Substitutions in an antibody Fv modelled against a SnoaL-like domain

A glutamate projecting from a helix marked the site where an antibody Fv met its target, a SnoaL-like domain-containing protein from Streptosporangiales. None of the binders was made or assayed, and both the structures and the binding effects are predictions.

Target sequence: MKEHMMSREVAKEPRDLSRLFFERVNAGDVGGVVELFEPDAVSRFPDGTLAVGHDQLRAAFEELVASGVEFSAVDDRPSLVNGDLAMTSRHLPIGDVPVEVARRQADGSWRWVLDWANVLTS

Starting Fv: VH: EVQLVESGGGLVKPGGSLRLSCAASGFTFSLSRMSWVRQTPEKRLEWVATITADGSDIYFPDSVQGRFTISRDNAKNSLYLQMNSLRAEDTAVYYCARIFYYGSILFIQSWGQGTTVTVSS VL: DIVMTQTPLSLSVTPGQPASISCKSSQSLVQSNGVTNLNWYLQKPGQSPQLLIYLVSKRLSGVPDRFSGSGSGTDFTLKISRVEAEDVGVYYCLQMTLESETFGGGTKVEIK

Heavy- and light-chain residues carry the prefixes H: and L:, target residues carry none, and numbering is sequential along each chain. That glutamate, E63, began with a salt bridge to H:R98 and a hydrogen bond to the backbone of H:T28. Each step modified the best design so far.

1. The first step combined H:G103->P, H:S104->G and H:F107->L in CDR-H3 with the framework substitution L:Y54->W. H:G103 had grazed P46 and D96, H:S104 had hydrogen-bonded to D96, and both aromatics had rested on V69. Relative to the start, predicted binding deteriorated sharply, and the set was discarded. The Fv could not be placed reliably, so contacts offered no explanation.

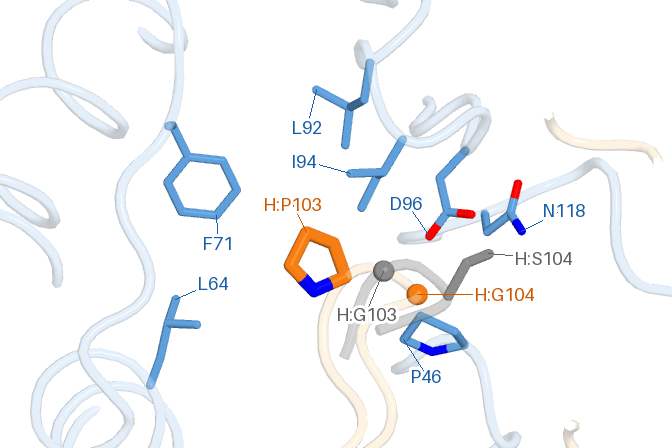
H:G103->P and H:S104->G near P46, I94 and D96, with old side chains gray, new ones orange and target residues blue. These views use one predicted model apiece and draw its polar contacts as dashes; a bond that most other predictions lack is treated as absent in the text.

2. H:S30->W changed a CDR-H1 residue without steady contact. H:Y101->L replaced a tyrosine that lay on P46 and D47 and hydrogen-bonded to the P46 backbone, and H:Y102->F one that lay on L64 and F71. Swapping these in gave a stronger predicted binder, which was carried forward. H:W30 reached T49 and Q56, H:L101 kept P46, and H:F102 retained its hydrophobic partners. H:R33 formed a salt bridge with D47, perhaps using room vacated by H:Y101.

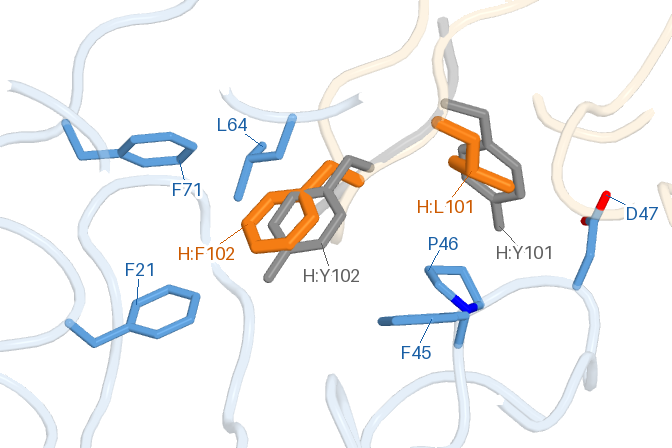
H:Y102->F and H:Y101->L beside P46, D47, L64 and F71.

3. H:G103->E and H:S104->V altered the glycine near P46 and the serine bonded to D96. The result was likely better binding, and both were kept. H:E103 formed a salt bridge with R90 and lay against L92, which H:V104 only brushed. The new charge pair plausibly outweighed the lost hydrogen bonds to D96.

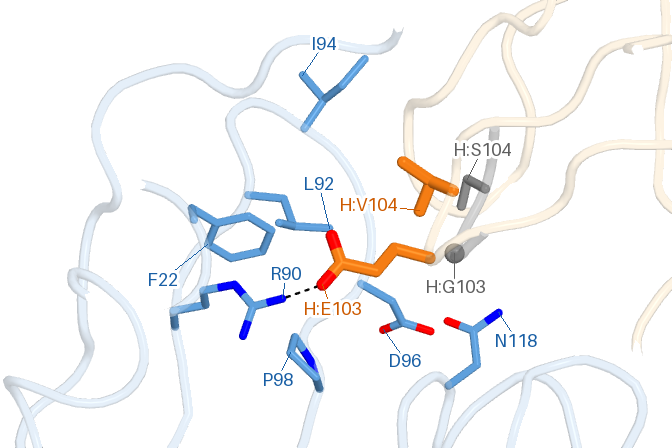
H:G103->E and H:S104->V near R90, L92 and D96.

4. H:F102->A shortened the residue now seated among F21, F22, L64 and F71, while L:L60->Y and L:S61->I changed CDR-L2 residues lying on G68. Together they weakened predicted binding and were dropped. L:Y60 gained a hydrogen bond to the S67 backbone, but L:I61 lost the serine's backbone bond to G68, and H:A102 scarcely reached L64 and F71. Emptying that hydrophobic pocket was probably costly.

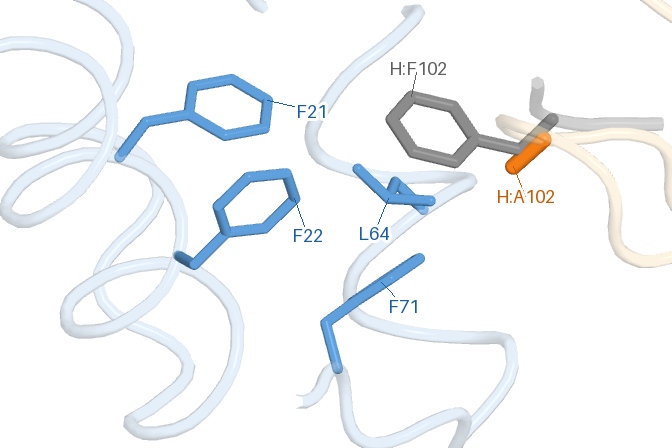
H:F102->A among F21, F22, L64 and F71.

5. H:W30->S, H:F102->Y, H:E103->G and H:V104->S restored starting residues. The outgoing side chains had touched, respectively, L50 and Q56, the hydrophobic pocket, R90 and L92, and the edge of L92. Against the best design so far, modelled binding deteriorated greatly, and the reversions were rejected. The D96 hydrogen bonds returned, but the salt bridges to R90 and D47 disappeared, as did the tryptophan's packing. H:Y102 no longer engaged F21 and F22, suggesting that its hydroxyl suited the pocket poorly.

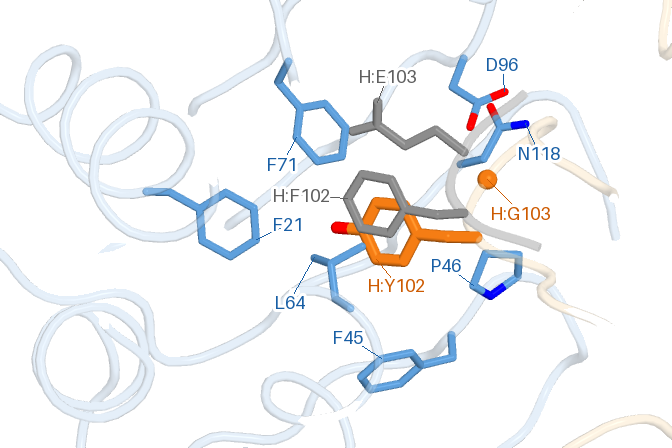
H:F102->Y and H:E103->G near F21, L64, F71 and D96.

6. H:L31->F, H:T52->E and L:L60->F replaced residues touching A60, D47 and G68, respectively. The exchange left a much weaker predicted binder and was not retained. Both phenylalanines broadened their contacts, but H:E52 in CDR-H2 brought a negative charge up to D47, and the H:R33 salt bridge was lost. Repulsion between the carboxylates was the likeliest cause.

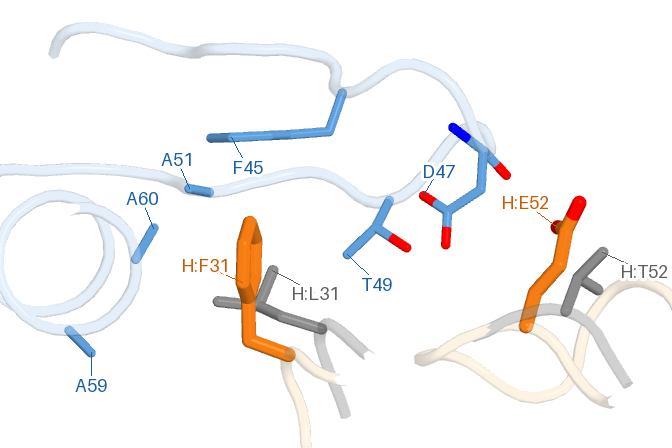
H:L31->F and H:T52->E near F45, D47, T49 and A60.

7. H:R33->I replaced the arginine paired with D47, H:A53->K an alanine whose backbone bonded to D47, and L:Y54->R the tyrosine on V69. The outcome was likely far worse binding, and the set was dropped. H:K53 made its own salt bridge to D47 and L:R54 still touched V69, but the Fv shifted, bringing H:E103 close to the like-charged D96. Supplying the positive charge from another position apparently did not preserve the fit.

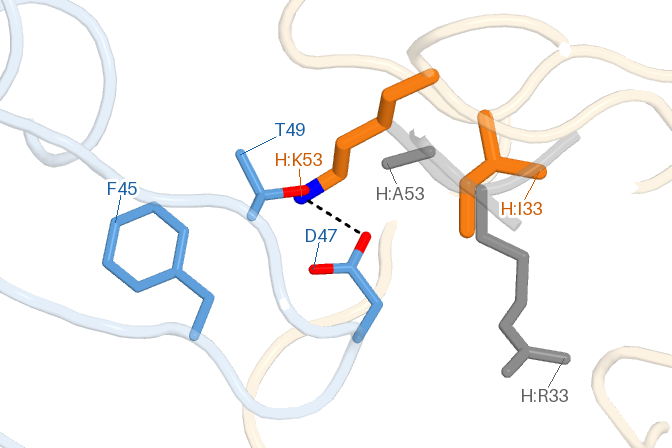
H:A53->K and H:R33->I near F45, D47 and T49.

8. H:D54->S, H:E103->I and H:F107->E changed the residues contacting T49, R90 and L92, and V69, respectively. They weakened computed binding substantially and were discarded. H:I103 lay on L92, I94 and D96 but could not pair with R90, while H:S54 and H:E107 nearly lost their partners. Losing a salt bridge and putting a charge beside the nonpolar V69 may both have contributed.

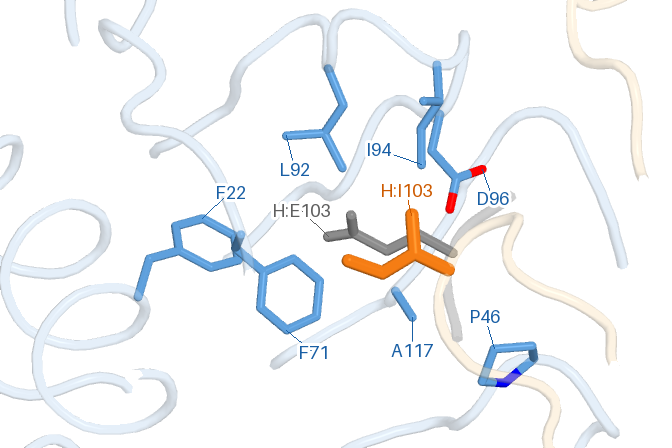
H:E103->I near L92, I94 and D96.

9. H:R33->A truncated the partner of D47, and L:L60->P replaced the leucine on G68. Compared with the best design so far, expected binding declined, so neither was kept. Each new residue made only glancing contact. The missing salt bridge was a plausible cause, although the proline could also have disturbed CDR-L2.

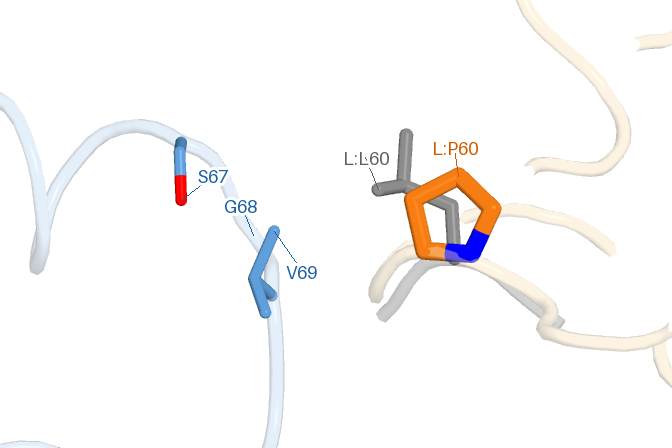
L:L60->P beside S67, G68 and V69.

10. H:T52->H changed the threonine against D47, and H:E103->I again replaced the partner of R90. Introducing the pair produced a weaker predicted binder, which was set aside. H:H52 still touched D47 and H:I103 met L92 and D96, but H:F102 lost F22, as in step 8. Hydrophobic contact at H:103 seemed a poor exchange for the salt bridge.

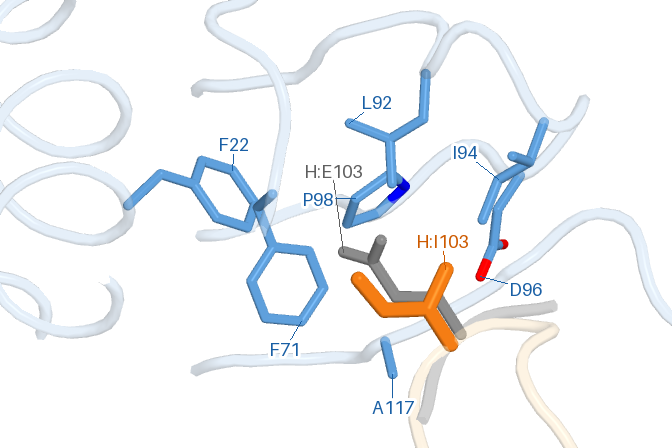
H:E103->I near F22, L92 and D96.

11. H:V104->L, L:Y54->R and L:L60->N replaced residues that brushed L92, lay on V69 and lay on G68, respectively. In short, binding was likely worse, and the best design so far stood. L:R54 hydrogen-bonded to the G68 backbone, but H:L104 and L:N60 found no steady partner, and L:S61 lost its hold on G68. The more polar residues may have loosened the light chain's grip on this loop.

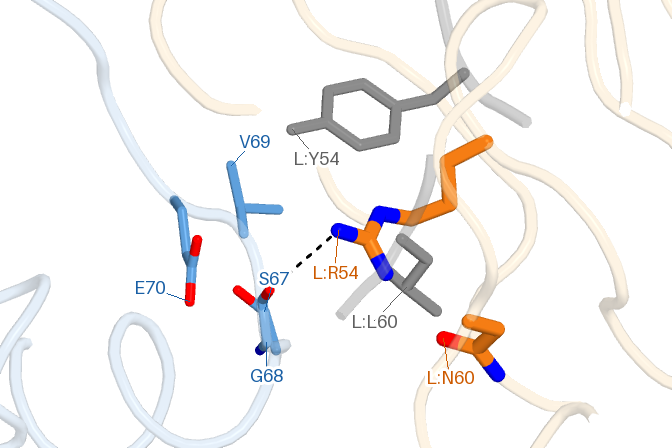
L:Y54->R and L:L60->N along S67, G68, V69 and E70.

12. In CDR-H1, H:T28->Y replaced a threonine touching A59 and E63, and H:S32->F a serine without steady contact. L:L60->I changed the leucine on G68, and L:L98->P a CDR-L3 leucine on T121. The group improved predicted binding and was carried forward. H:Y28 kept the backbone bond to E63, lay along the helix and hydrogen-bonded to E62, while H:F32 also covered E63. L:I60 added V69 and L:P98 added L120. Broader coverage probably helped, though no substitution was isolated.

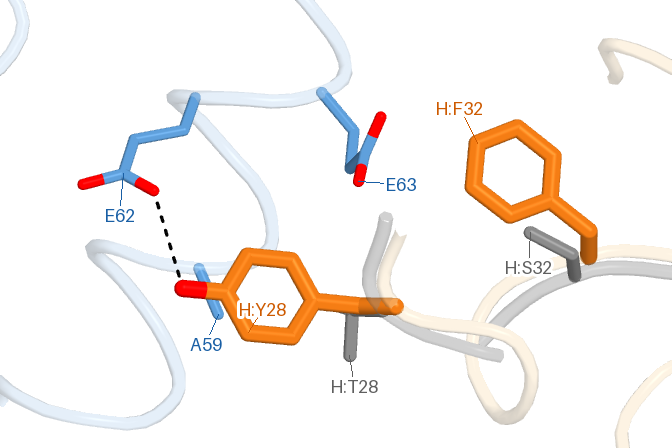
H:T28->Y and H:S32->F against A59, E62 and E63.

13. H:Y28->F removed the hydroxyl bonded to E62, and H:R33->F the charge paired with D47. Relative to the step 12 design, modelled binding deteriorated, and both were rejected. The rings still touched the helix and D47, but neither side-chain polar interaction survived, and H:D54 came close to D47. Packing apparently could not replace those interactions.

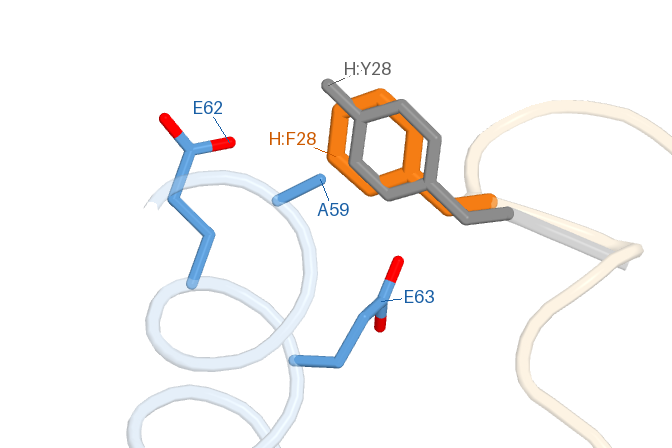
H:Y28->F against A59, E62 and E63.

14. H:F32->M, H:V104->I and L:P98->L replaced residues resting on E63, on L120, and on L120 and T121, respectively. Swapping them in left an about equally good predicted binder, and the step 12 design was retained. H:M32 only grazed E63, H:I104 moved to I94, and L:L98 had no steady contact. Unless opposing effects cancelled, the contacts given up mattered little, hinting that H:Y28 or L:I60 had supplied more of the earlier gain.

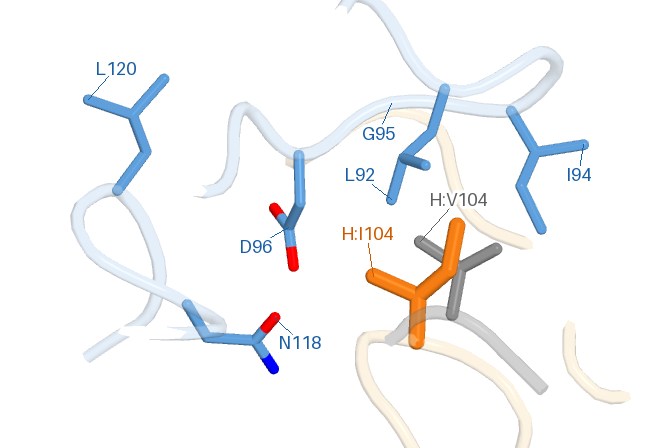
H:V104->I near L92, I94 and L120.

15. H:L31->F enlarged the leucine on F45 and A60, and L:N33->D changed a CDR-L1 residue that skimmed P93, I94 and L120. The result was likely no real change in binding, and neither was adopted. H:F31 additionally reached E63 and L64, but H:W30 lost Q56, and L:D33 remained peripheral. The apparent tolerance of H:F31 supported blaming H:E52 in step 6.

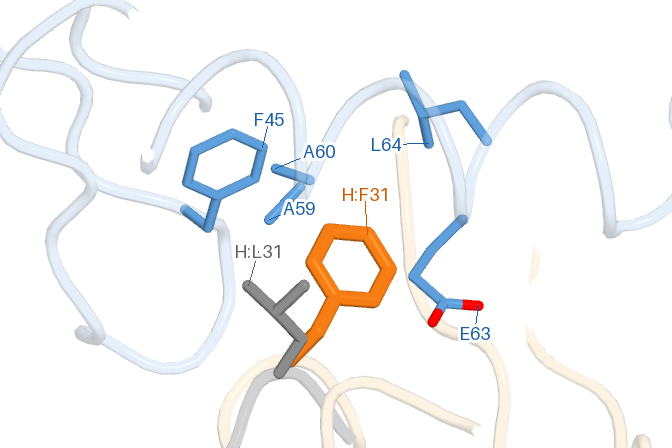
H:L31->F among F45, A60, E63 and L64.

16. H:F27->I changed a residue grazing E63, and H:F100->E one lying on L64, S67 and V69. L:P98->Y and L:E99->N replaced the proline on L120 and T121 and a glutamate skimming S122. Together they greatly weakened predicted binding and were discarded. H:I27 settled against E63, but H:E100 kept only S67, and neither new light-chain residue held a contact. Placing a carboxylate on a hydrophobic patch near E63 was probably the main penalty.

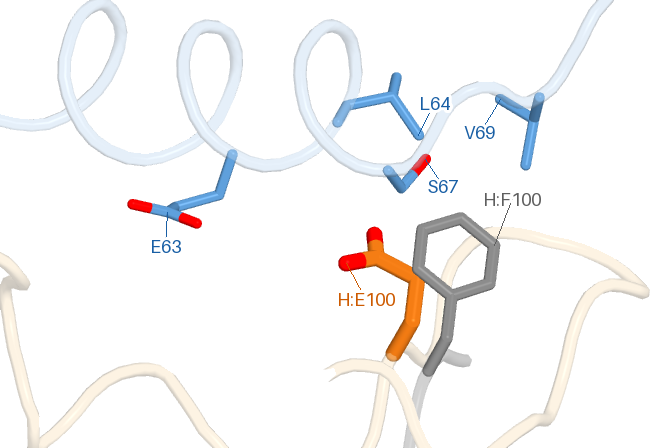
H:F100->E near E63, L64, S67 and V69.

The best design overall came from step 12 and combined the substitutions of steps 2, 3 and 12. It had a confidently modelled interface and was predicted to bind far better than the start.

Final Fv: VH: EVQLVESGGGLVKPGGSLRLSCAASGFYFWLFRMSWVRQTPEKRLEWVATITADGSDIYFPDSVQGRFTISRDNAKNSLYLQMNSLRAEDTAVYYCARIFLFEVILFIQSWGQGTTVTVSS VL: DIVMTQTPLSLSVTPGQPASISCKSSQSLVQSNGVTNLNWYLQKPGQSPQLLIYLVSKRISGVPDRFSGSGSGTDFTLKISRVEAEDVGVYYCLQMTPESETFGGGTKVEIK

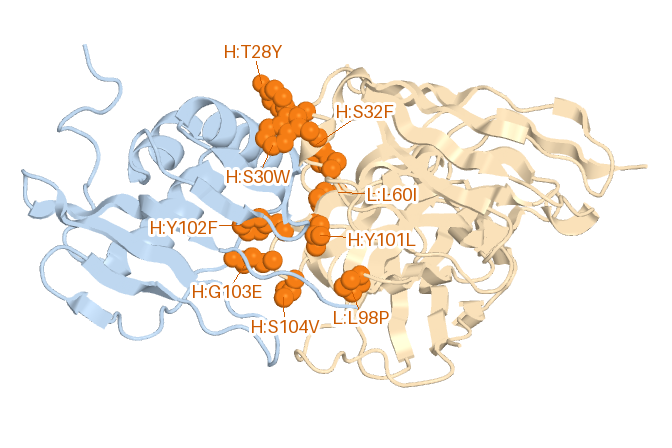
The final complex, with the target pale blue, the binder pale orange and side chains differing from the start as orange spheres.

Although substitutions were always assessed in groups, the predictions favored a hydrophobic core bordered by matched charges. The core used phenylalanine at H:102 for the pocket of F21, F22, L64 and F71, and aromatics at H:100, H:107 and L:54 around V69. The favored charge pairs were H:R33 with D47 and H:E103 with R90, alongside the unaltered H:R98 with E63. At the rim, the models favored tyrosine at H:28 for E62 and E63, tryptophan at H:30 for T49 and Q56, and an aliphatic L:60 with L:S61 on the G68 loop. H:31, H:32, H:104 and L:98 appeared to tolerate some nonpolar alternatives. The predictions argued against shrinking H:102, removing the charge at H:33 or H:103, and introducing acidic residues beside D47 or on the L64 and V69 patch.